Shaping a nanobody against an archaeal HTH protein

The target is an archaeal HTH iclR-type domain-containing protein, or possibly one domain of it, and the binder is a 121-residue nanobody.

Target sequence: MGFPSAVDPRPMNRLDSLLELLSDGEWHRIADLSARLRLPEPRLKTILLFLSEHGFVQYRESEGSVKIQSELKALMEM

Starting nanobody: QVQLVESGGGLVQAGGSLRLSCAASGFSFLQLSVHWYRQAPGKEREWVAAIKILIGTTHYADSVKGRFTISRDNAKNTVYLQMNSLKPEDTAVYYCNVLVLDPDLDLLNYWGQGTQVTVSS

Predicted structure:
């Protein structure tokens, strides 16, 4: 059924990494997230704006920061 | 295996109704929104309606407001487009589109094959 015990656990993908970084429910600077995720800031901002429009995060452009909405945490736990 | 299956199209008299379905399966990605588009012969594809998955907010093109209603059955991962008071100008192939955020943080659109709606006068 499965492979031998030498099968590596799968590395955490960028989506899971983003959600984990935001999981403390606190505000995070986009520059810090960009560095941690190894994504250029413009690309990360585009993604976060879409997530904000869809209700997954709160986005403060003036501070360059983002915080997870509790609804997204609940959805990921289901 | 990502699959989008539209159904519910057909031939209907003007003033009639149809309900389209878009059933999604095989997604391991974060689904953001579902959209309906349509394309009449010789015309560009046009946006019709959308629903945001998490918050349930709906949006409509002006040409269909008050006549069409988009909704979702969360348990079945299926989106519906209820089309009432149909007009000949609603004749088109209707496409379901799902906007997702994939595991690599790419925004991707998945398209169904389309379902034909024909409204006769």
């Amino acid at each position: 059924m499965g492979f031998p015990s030498a099968v590596d656990p799968r590395p955490m993908n960028r989506l899971d990494s983003l959600l984990e970084l935001l999981s403390d429910g606190e505000w995070h600077r986009i520059a810090d997230l960009s560095a941690r995720l190894r994504l250029p800031e413009p690309r990360l901002k585009t993604i976060l704006l879409f997530l904000s429009e869809h209700g997954f995060v709160q986005y403060r452009e003036s501070e360059g920061s983002v915080k997870i909405q509790s609804e997204l945490k609940a959805l990921m736990e289901m | 295996q990502v699959q989008l299956v539209e159904s519910g199209g057909g031939l209907v008299q003007a003033g009639g109704s149809l309900r389209l379905s878009c059933a999604a399966s095989g997604f391991s990605f974060l689904q953001l929104s579902v959209h309906w588009y349509r394309q009449a012969p010789g015309k560009e594809r046009e946006w019709v309606a959308a629903i945001k998955i998490l918050i349930g907010t709906t949006h409509y093109a002006d040409s269909v407001k008050g006549r069409f209603t988009i909704s979702r059955d969360n348990a079945k991962n299926t989106v519906y487009l209820q089309m009432n008071s149909l007009k000949p100008e609603d004749t088109a192939v209707y496409y379901c589109n799902v906007l997702v955020l994939d595991p690599d943080l790419d925004l991707l659109n998945y398209w169904g094959q389309g379902t034909q709606v024909t409204v006769s006068s």

Residues are numbered sequentially along each chain, not by an antibody scheme. All structures and binding effects here come from computation, with nothing measured.

The site is largely helical and hydrophobic, with polar residues alongside. The nanobody's CDR3 loop covers target L15, L18, L39, I47, F50 and L51 and forms a salt bridge with target R43, while CDR1 and CDR2 gather around target E53, H54 and F56. Each mutant is built from, and compared with, the best design so far, called the incumbent.

1. Are L30->V, L32->Y and P103->I together likely to harm binding? Yes, they are predicted to be very harmful. In the starting design, binder L30 and L32 rest against target F56, and binder P103 makes backbone hydrogen bonds with target R14 and L15. The mutant cannot be placed reliably. Altered hydrophobic fit or a loop loosened by losing proline could be responsible.

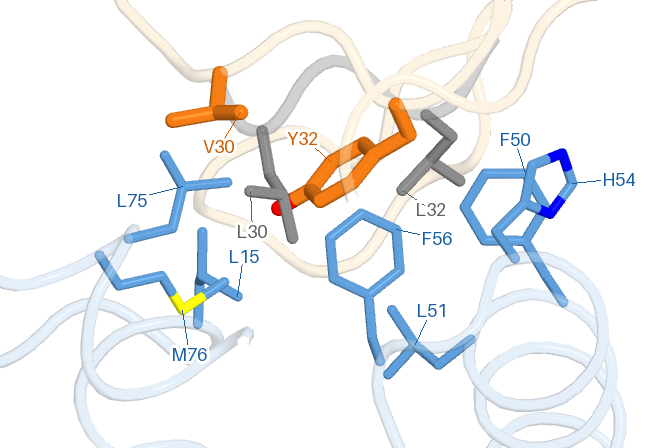
L32->Y and L30->V near target F50, H54 and F56, with old side chains gray, new ones orange and target residues blue. These views use one predicted model apiece and draw its polar contacts as dashes; the text follows the consensus of the predictions, so the two can differ.

2. Do Q31->F, D102->E and L105->G make the nanobody a weaker binder? Yes, a far weaker one by prediction. Binder Q31 and D102 only graze the target, but binder L105 nestles among target R14, L15, L18 and L39. No dependable binding arrangement emerges. Since glycine has no side chain to fill that space, L105->G is a natural suspect, though it is not tested alone.

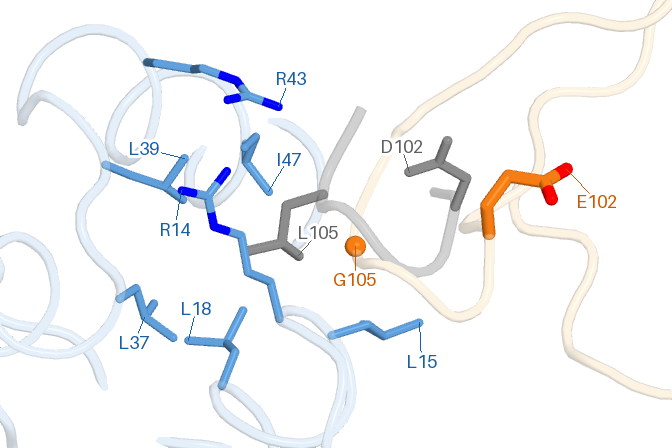
L105->G and D102->E, overlaid on the earlier design's pose, with target R14, L15, L18 and L39.

3. Does the Q31->R mutant show enhanced affinity over the incumbent? No, its predicted affinity is comparable. Glutamine and arginine both merely brush target F56, so the added charge seems to find no partner. The starting design remains the incumbent.

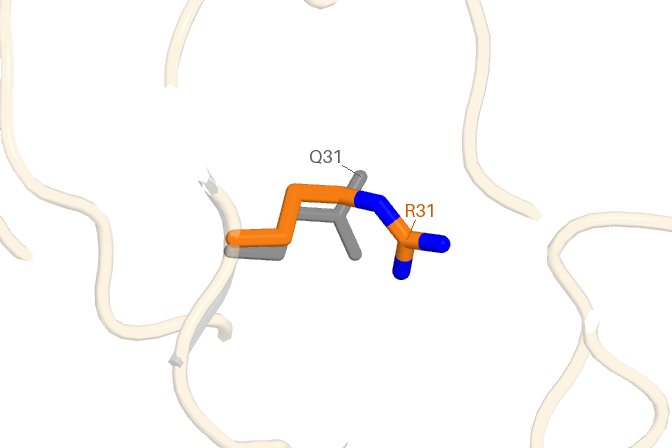
Q31->R, with no target residue close enough to draw.

4. Would the S28->G mutant bind better or worse than the incumbent? Better, according to the prediction, and it becomes the new incumbent. This CDR1 serine has no lasting target contact, and glycine only skims target L15. The contacts hardly explain the gain; perhaps glycine's backbone freedom lets the loop settle more comfortably.

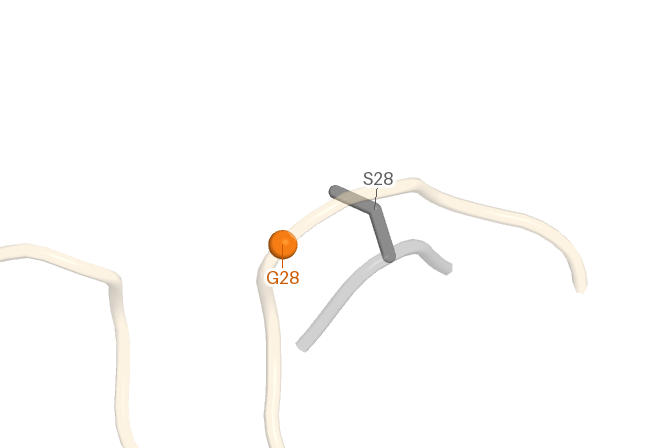
S28->G, with no target residue within drawing range.

5. Do K52->F, L101->F and D104->Y impair binding? Yes, modelled binding is severely impaired. In the incumbent, binder K52 hydrogen-bonds to the backbone of target E53, binder L101 fits against target L15, I47 and L51, and the backbone of binder D104 bonds to target R43. The mutant has no trustworthy placement. Three new aromatic rings may crowd the interface, but their effects cannot be separated.

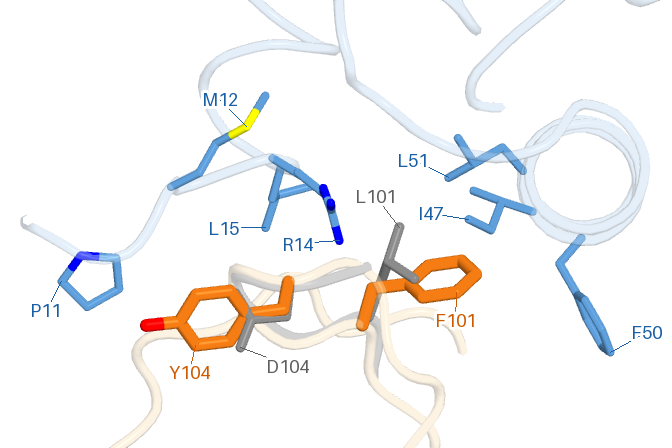
L101->F and D104->Y near target R14, L15, I47 and L51.

6. Is I55->V likely to be harmful to binding? No, it is expected to be neutral. The CDR2 isoleucine lightly touches target E53, H54 and G55, whereas valine sits more firmly on target G55. The lost methyl group appears dispensable, and the incumbent stays.

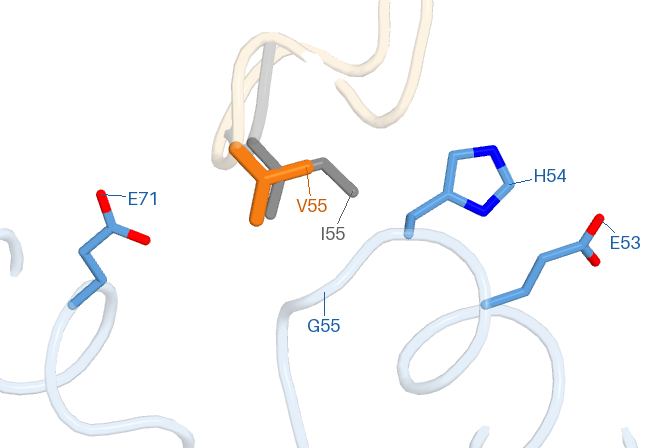
I55->V beside target E53, H54 and G55.

7. Does L54->I make this a weaker binder? Yes, it is computed to be weaker. In CDR2, isoleucine keeps leucine's contact with target F56 and adds target G55, while binder K52 loses its hydrogen bond to the target E53 backbone. Isoleucine branches closer to the main chain, which may sit awkwardly against this target loop.

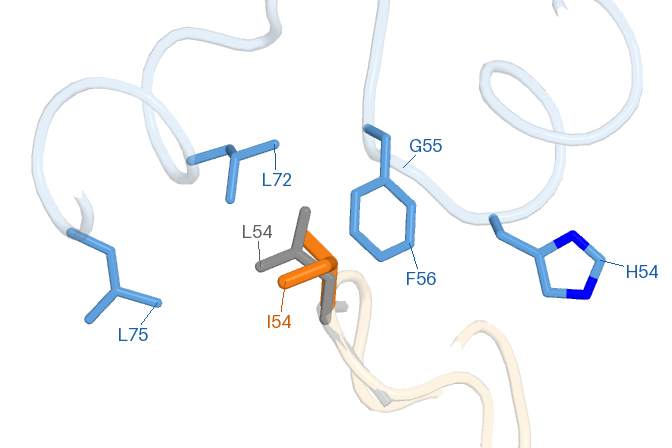
L54->I beside target H54, G55 and F56.

8. Does F29->M enhance affinity over the incumbent? No, computed affinity is comparable, and the substitution is not kept. Both side chains make only glancing contact with target L15, suggesting that this CDR1 position does not depend on an aromatic ring.

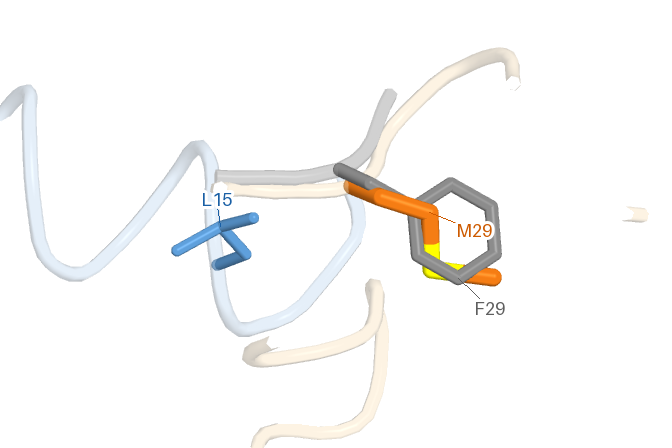
F29->M near target L15.

9. Would the L54->V mutant bind better or worse than the incumbent? Worse, in the prediction. Valine lies against target F56 just as leucine does, so no lost contact accounts for the decline. Like isoleucine, however, it branches at the beta carbon, supporting the inference that this shape suits the position poorly.

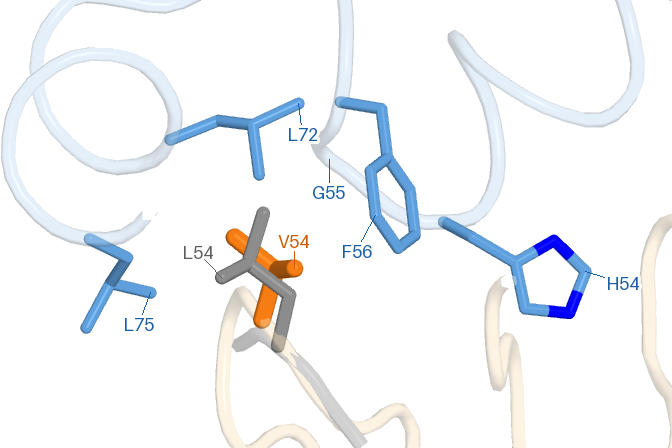
L54->V beside target H54, G55 and F56.

10. Does D102->P impair binding? Yes, predicted binding is greatly impaired. Either residue scarcely reaches target L15, but farther along CDR3, binder L105 loses contact with target L18. The aspartate may help maintain a loop shape that proline, with its constrained backbone and missing amide hydrogen, cannot reproduce.

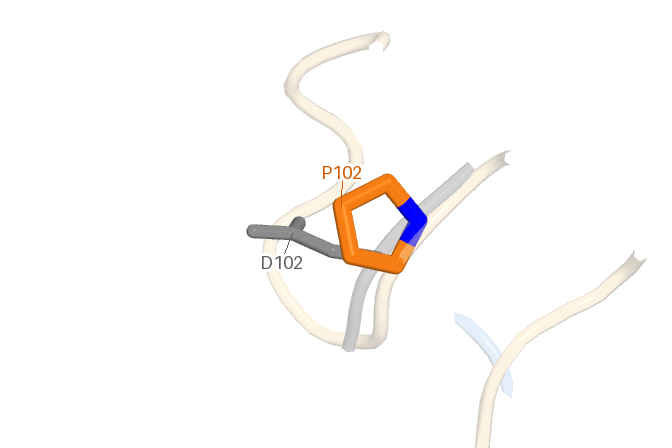
D102->P, with no target residue near enough to show.

11. Are Q31->R, S33->E and L107->F likely to harm binding? No, they are predicted to be beneficial, and all three are carried forward. Binder S33 only grazes target H54 in the incumbent, whereas the longer glutamate lies against it and forms a hydrogen bond. Binder F107 keeps leucine's contact with target F50 and extends to target I47, while binder R31 stays peripheral.

Elsewhere, binder L54 gains target G55, but binder L32 loses target H54, binder L105 loses target L18, and binder K52 gives up its bond to target E53. The gains apparently outweigh these losses, though this mutant cannot apportion the credit.

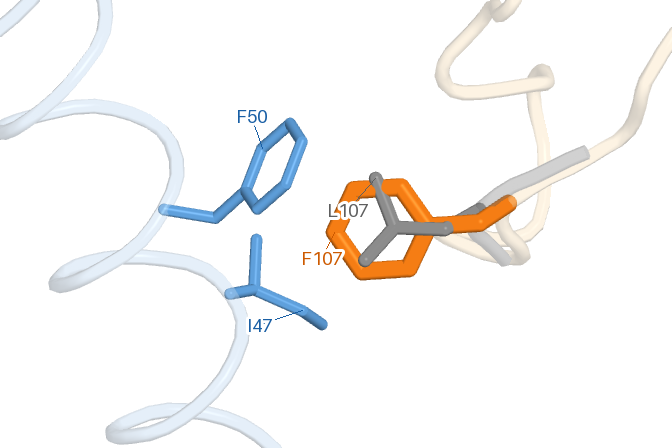
L107->F beside target I47 and F50.

12. Do I55->L, L105->Y and F107->M weaken the binder? Yes, it is predicted to be much weaker. Beforehand, binder I55 contacts target H54, binder L105 contacts target R14, L15 and I47, and binder F107 covers target I47 and F50. Afterward, no reliable complex is found. Tyrosine may be too bulky for leucine's niche, although the other substitutions could also contribute.

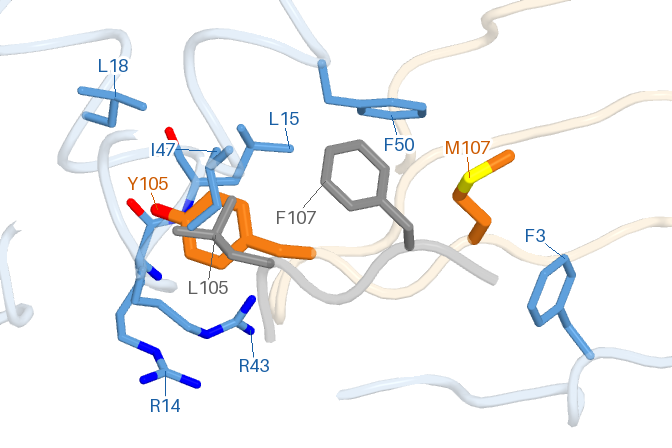
L105->Y and F107->M near target R14, L15, I47 and F50.

13. Does the mutant with R31->K, L54->S and D102->F show enhanced affinity? No, modelled affinity is sharply diminished. Binder K31 and F102 lack their predecessors' faint contacts. Binder S54 retains target F56 and trades packing against target G55 for a hydrogen bond to the target H54 backbone. Binder K52 gains a salt bridge with target E53, but binder L101 loses target I47. One reading is that new polar bonds cannot offset a CDR3 disturbed by replacing its D102.

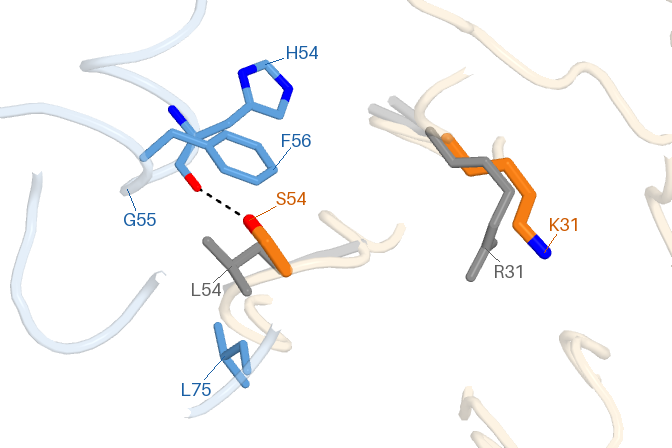
L54->S and R31->K with target H54, G55, F56 and L75.

14. Would the E33->S mutant bind better or worse than the incumbent? It is expected to bind worse. Restoring serine removes the hydrogen bond and close packing with target H54, and the return of binder K52's bond to the target E53 backbone does not compensate. This isolates a contribution from binder E33, probably because glutamate reaches the histidine more readily.

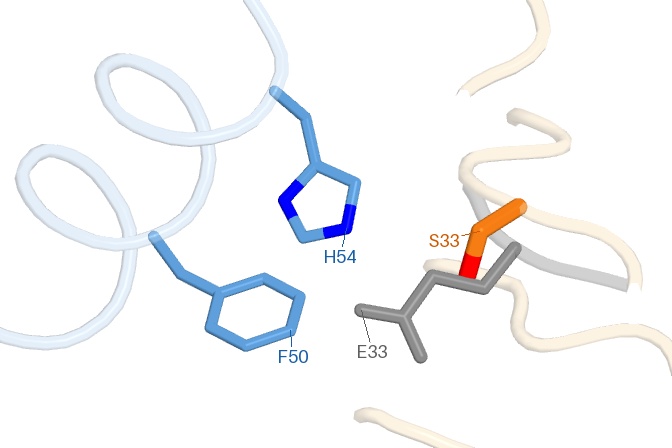
E33->S near target F50 and H54.

15. Do F29->E, L32->K and F107->Y impair binding? Yes, computed binding suffers heavily. In the incumbent, binder F29 brushes target L15, binder L32 lies against target F50 and F56, and binder F107 meets target I47 and F50. The mutant finds no convincing position. Bringing charges and a hydroxyl to these greasy surfaces is plausibly costly, though no single substitution can be blamed.

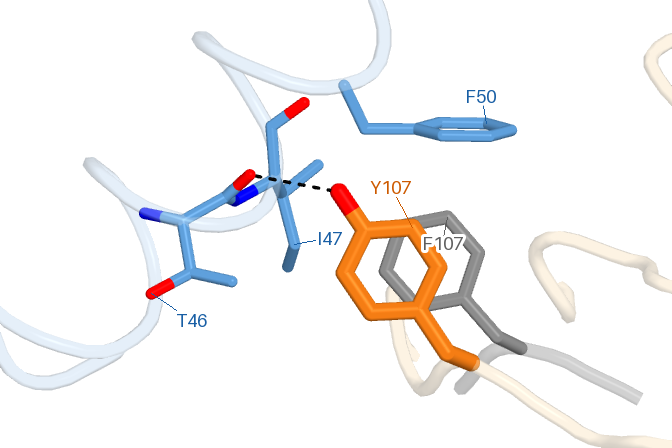
F107->Y beside target T46, I47 and F50.

16. Are L54->I, L99->F and D104->N likely to be harmful? Yes, predicted binding declines. Binder position 54 still meets target G55 and F56, position 99 still meets target F50, and the backbone at 104 still bonds to target R43. The contacts offer no explanation, although L54->I is already unfavorable alone in an earlier background.

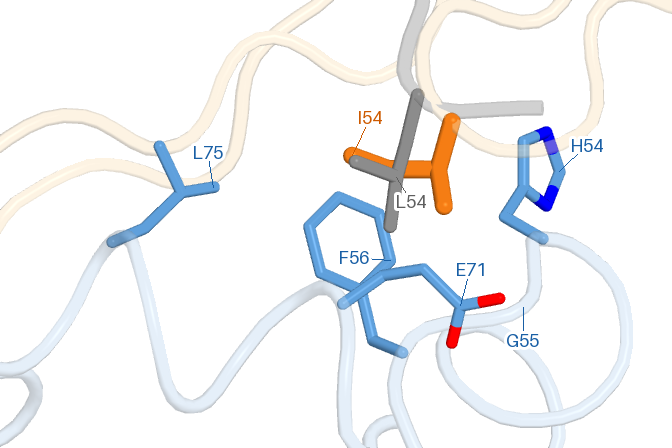
L54->I near target G55, F56 and L75.

17. Do V34->A, I53->L and L54->N make the nanobody a weaker binder? No, a stronger one by prediction, and all three are kept. Binder N54 stays against target F56, while its amide makes hydrogen bonds that leucine's side chain cannot, to target S70 and the backbone of target H54 and G55. Both it and binder L53, at a previously unengaged position, now contact target L75. Binder position 34 has no steady contact before or after.

CDR1 also gains: its L30 reaches target L75 and M76, and its R31 bonds backbone to backbone with target L75. The broader interface probably explains the improvement, which belongs to the substitutions jointly.

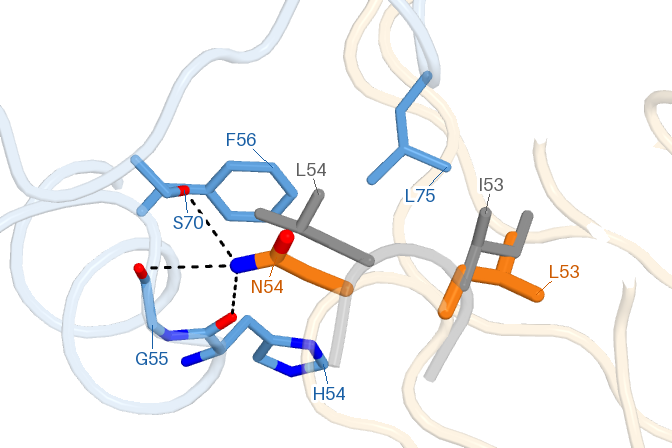
L54->N and I53->L with target H54, G55, F56, S70 and L75.

This last mutant is the best overall and is predicted to bind far better than the start, in a confidently modelled complex. It carries S28->G, Q31->R, S33->E, V34->A, I53->L, L54->N and L107->F.

Final nanobody: QVQLVESGGGLVQAGGSLRLSCAASGFGFLRLEAHWYRQAPGKEREWVAAIKLNIGTTHYADSVKGRFTISRDNAKNTVYLQMNSLKPEDTAVYYCNVLVLDPDLDFLNYWGQGTQVTVSS

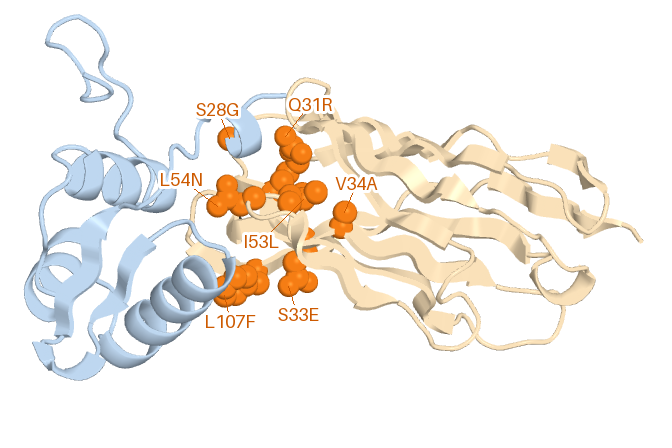
The whole final complex, with the target pale blue, the binder pale orange and side chains that differ from the start as orange spheres.

What does this target want from a binder? The predictions favor a hydrophobic CDR3 face, with binder L99, L101, L105 and F107 covering target L15, L18, L39, I47 and F50. Backbone hydrogen bonds from binder positions 103 to 105 and a salt bridge between binder D106 and target R43 accompany that packing. In CDR1, they favor aliphatic L30 and L32 against target F56, a glutamate at 33 that reaches target H54, and glycine at 28. In CDR2, the favored design pairs L53 with a hydrogen-bonding N54, introduced along with binder A34, and extends the interface to target L75.

The predictions argue against beta-branched residues at binder position 54 and proline at 102, where aspartate is the safest choice despite its scant contact. Less certainly, because the evidence comes from combined substitutions, they discourage removing or enlarging the side chain of binder L105, replacing binder P103, adding aromatic bulk at binder positions 101 and 104, and placing charge against target F50 and F56.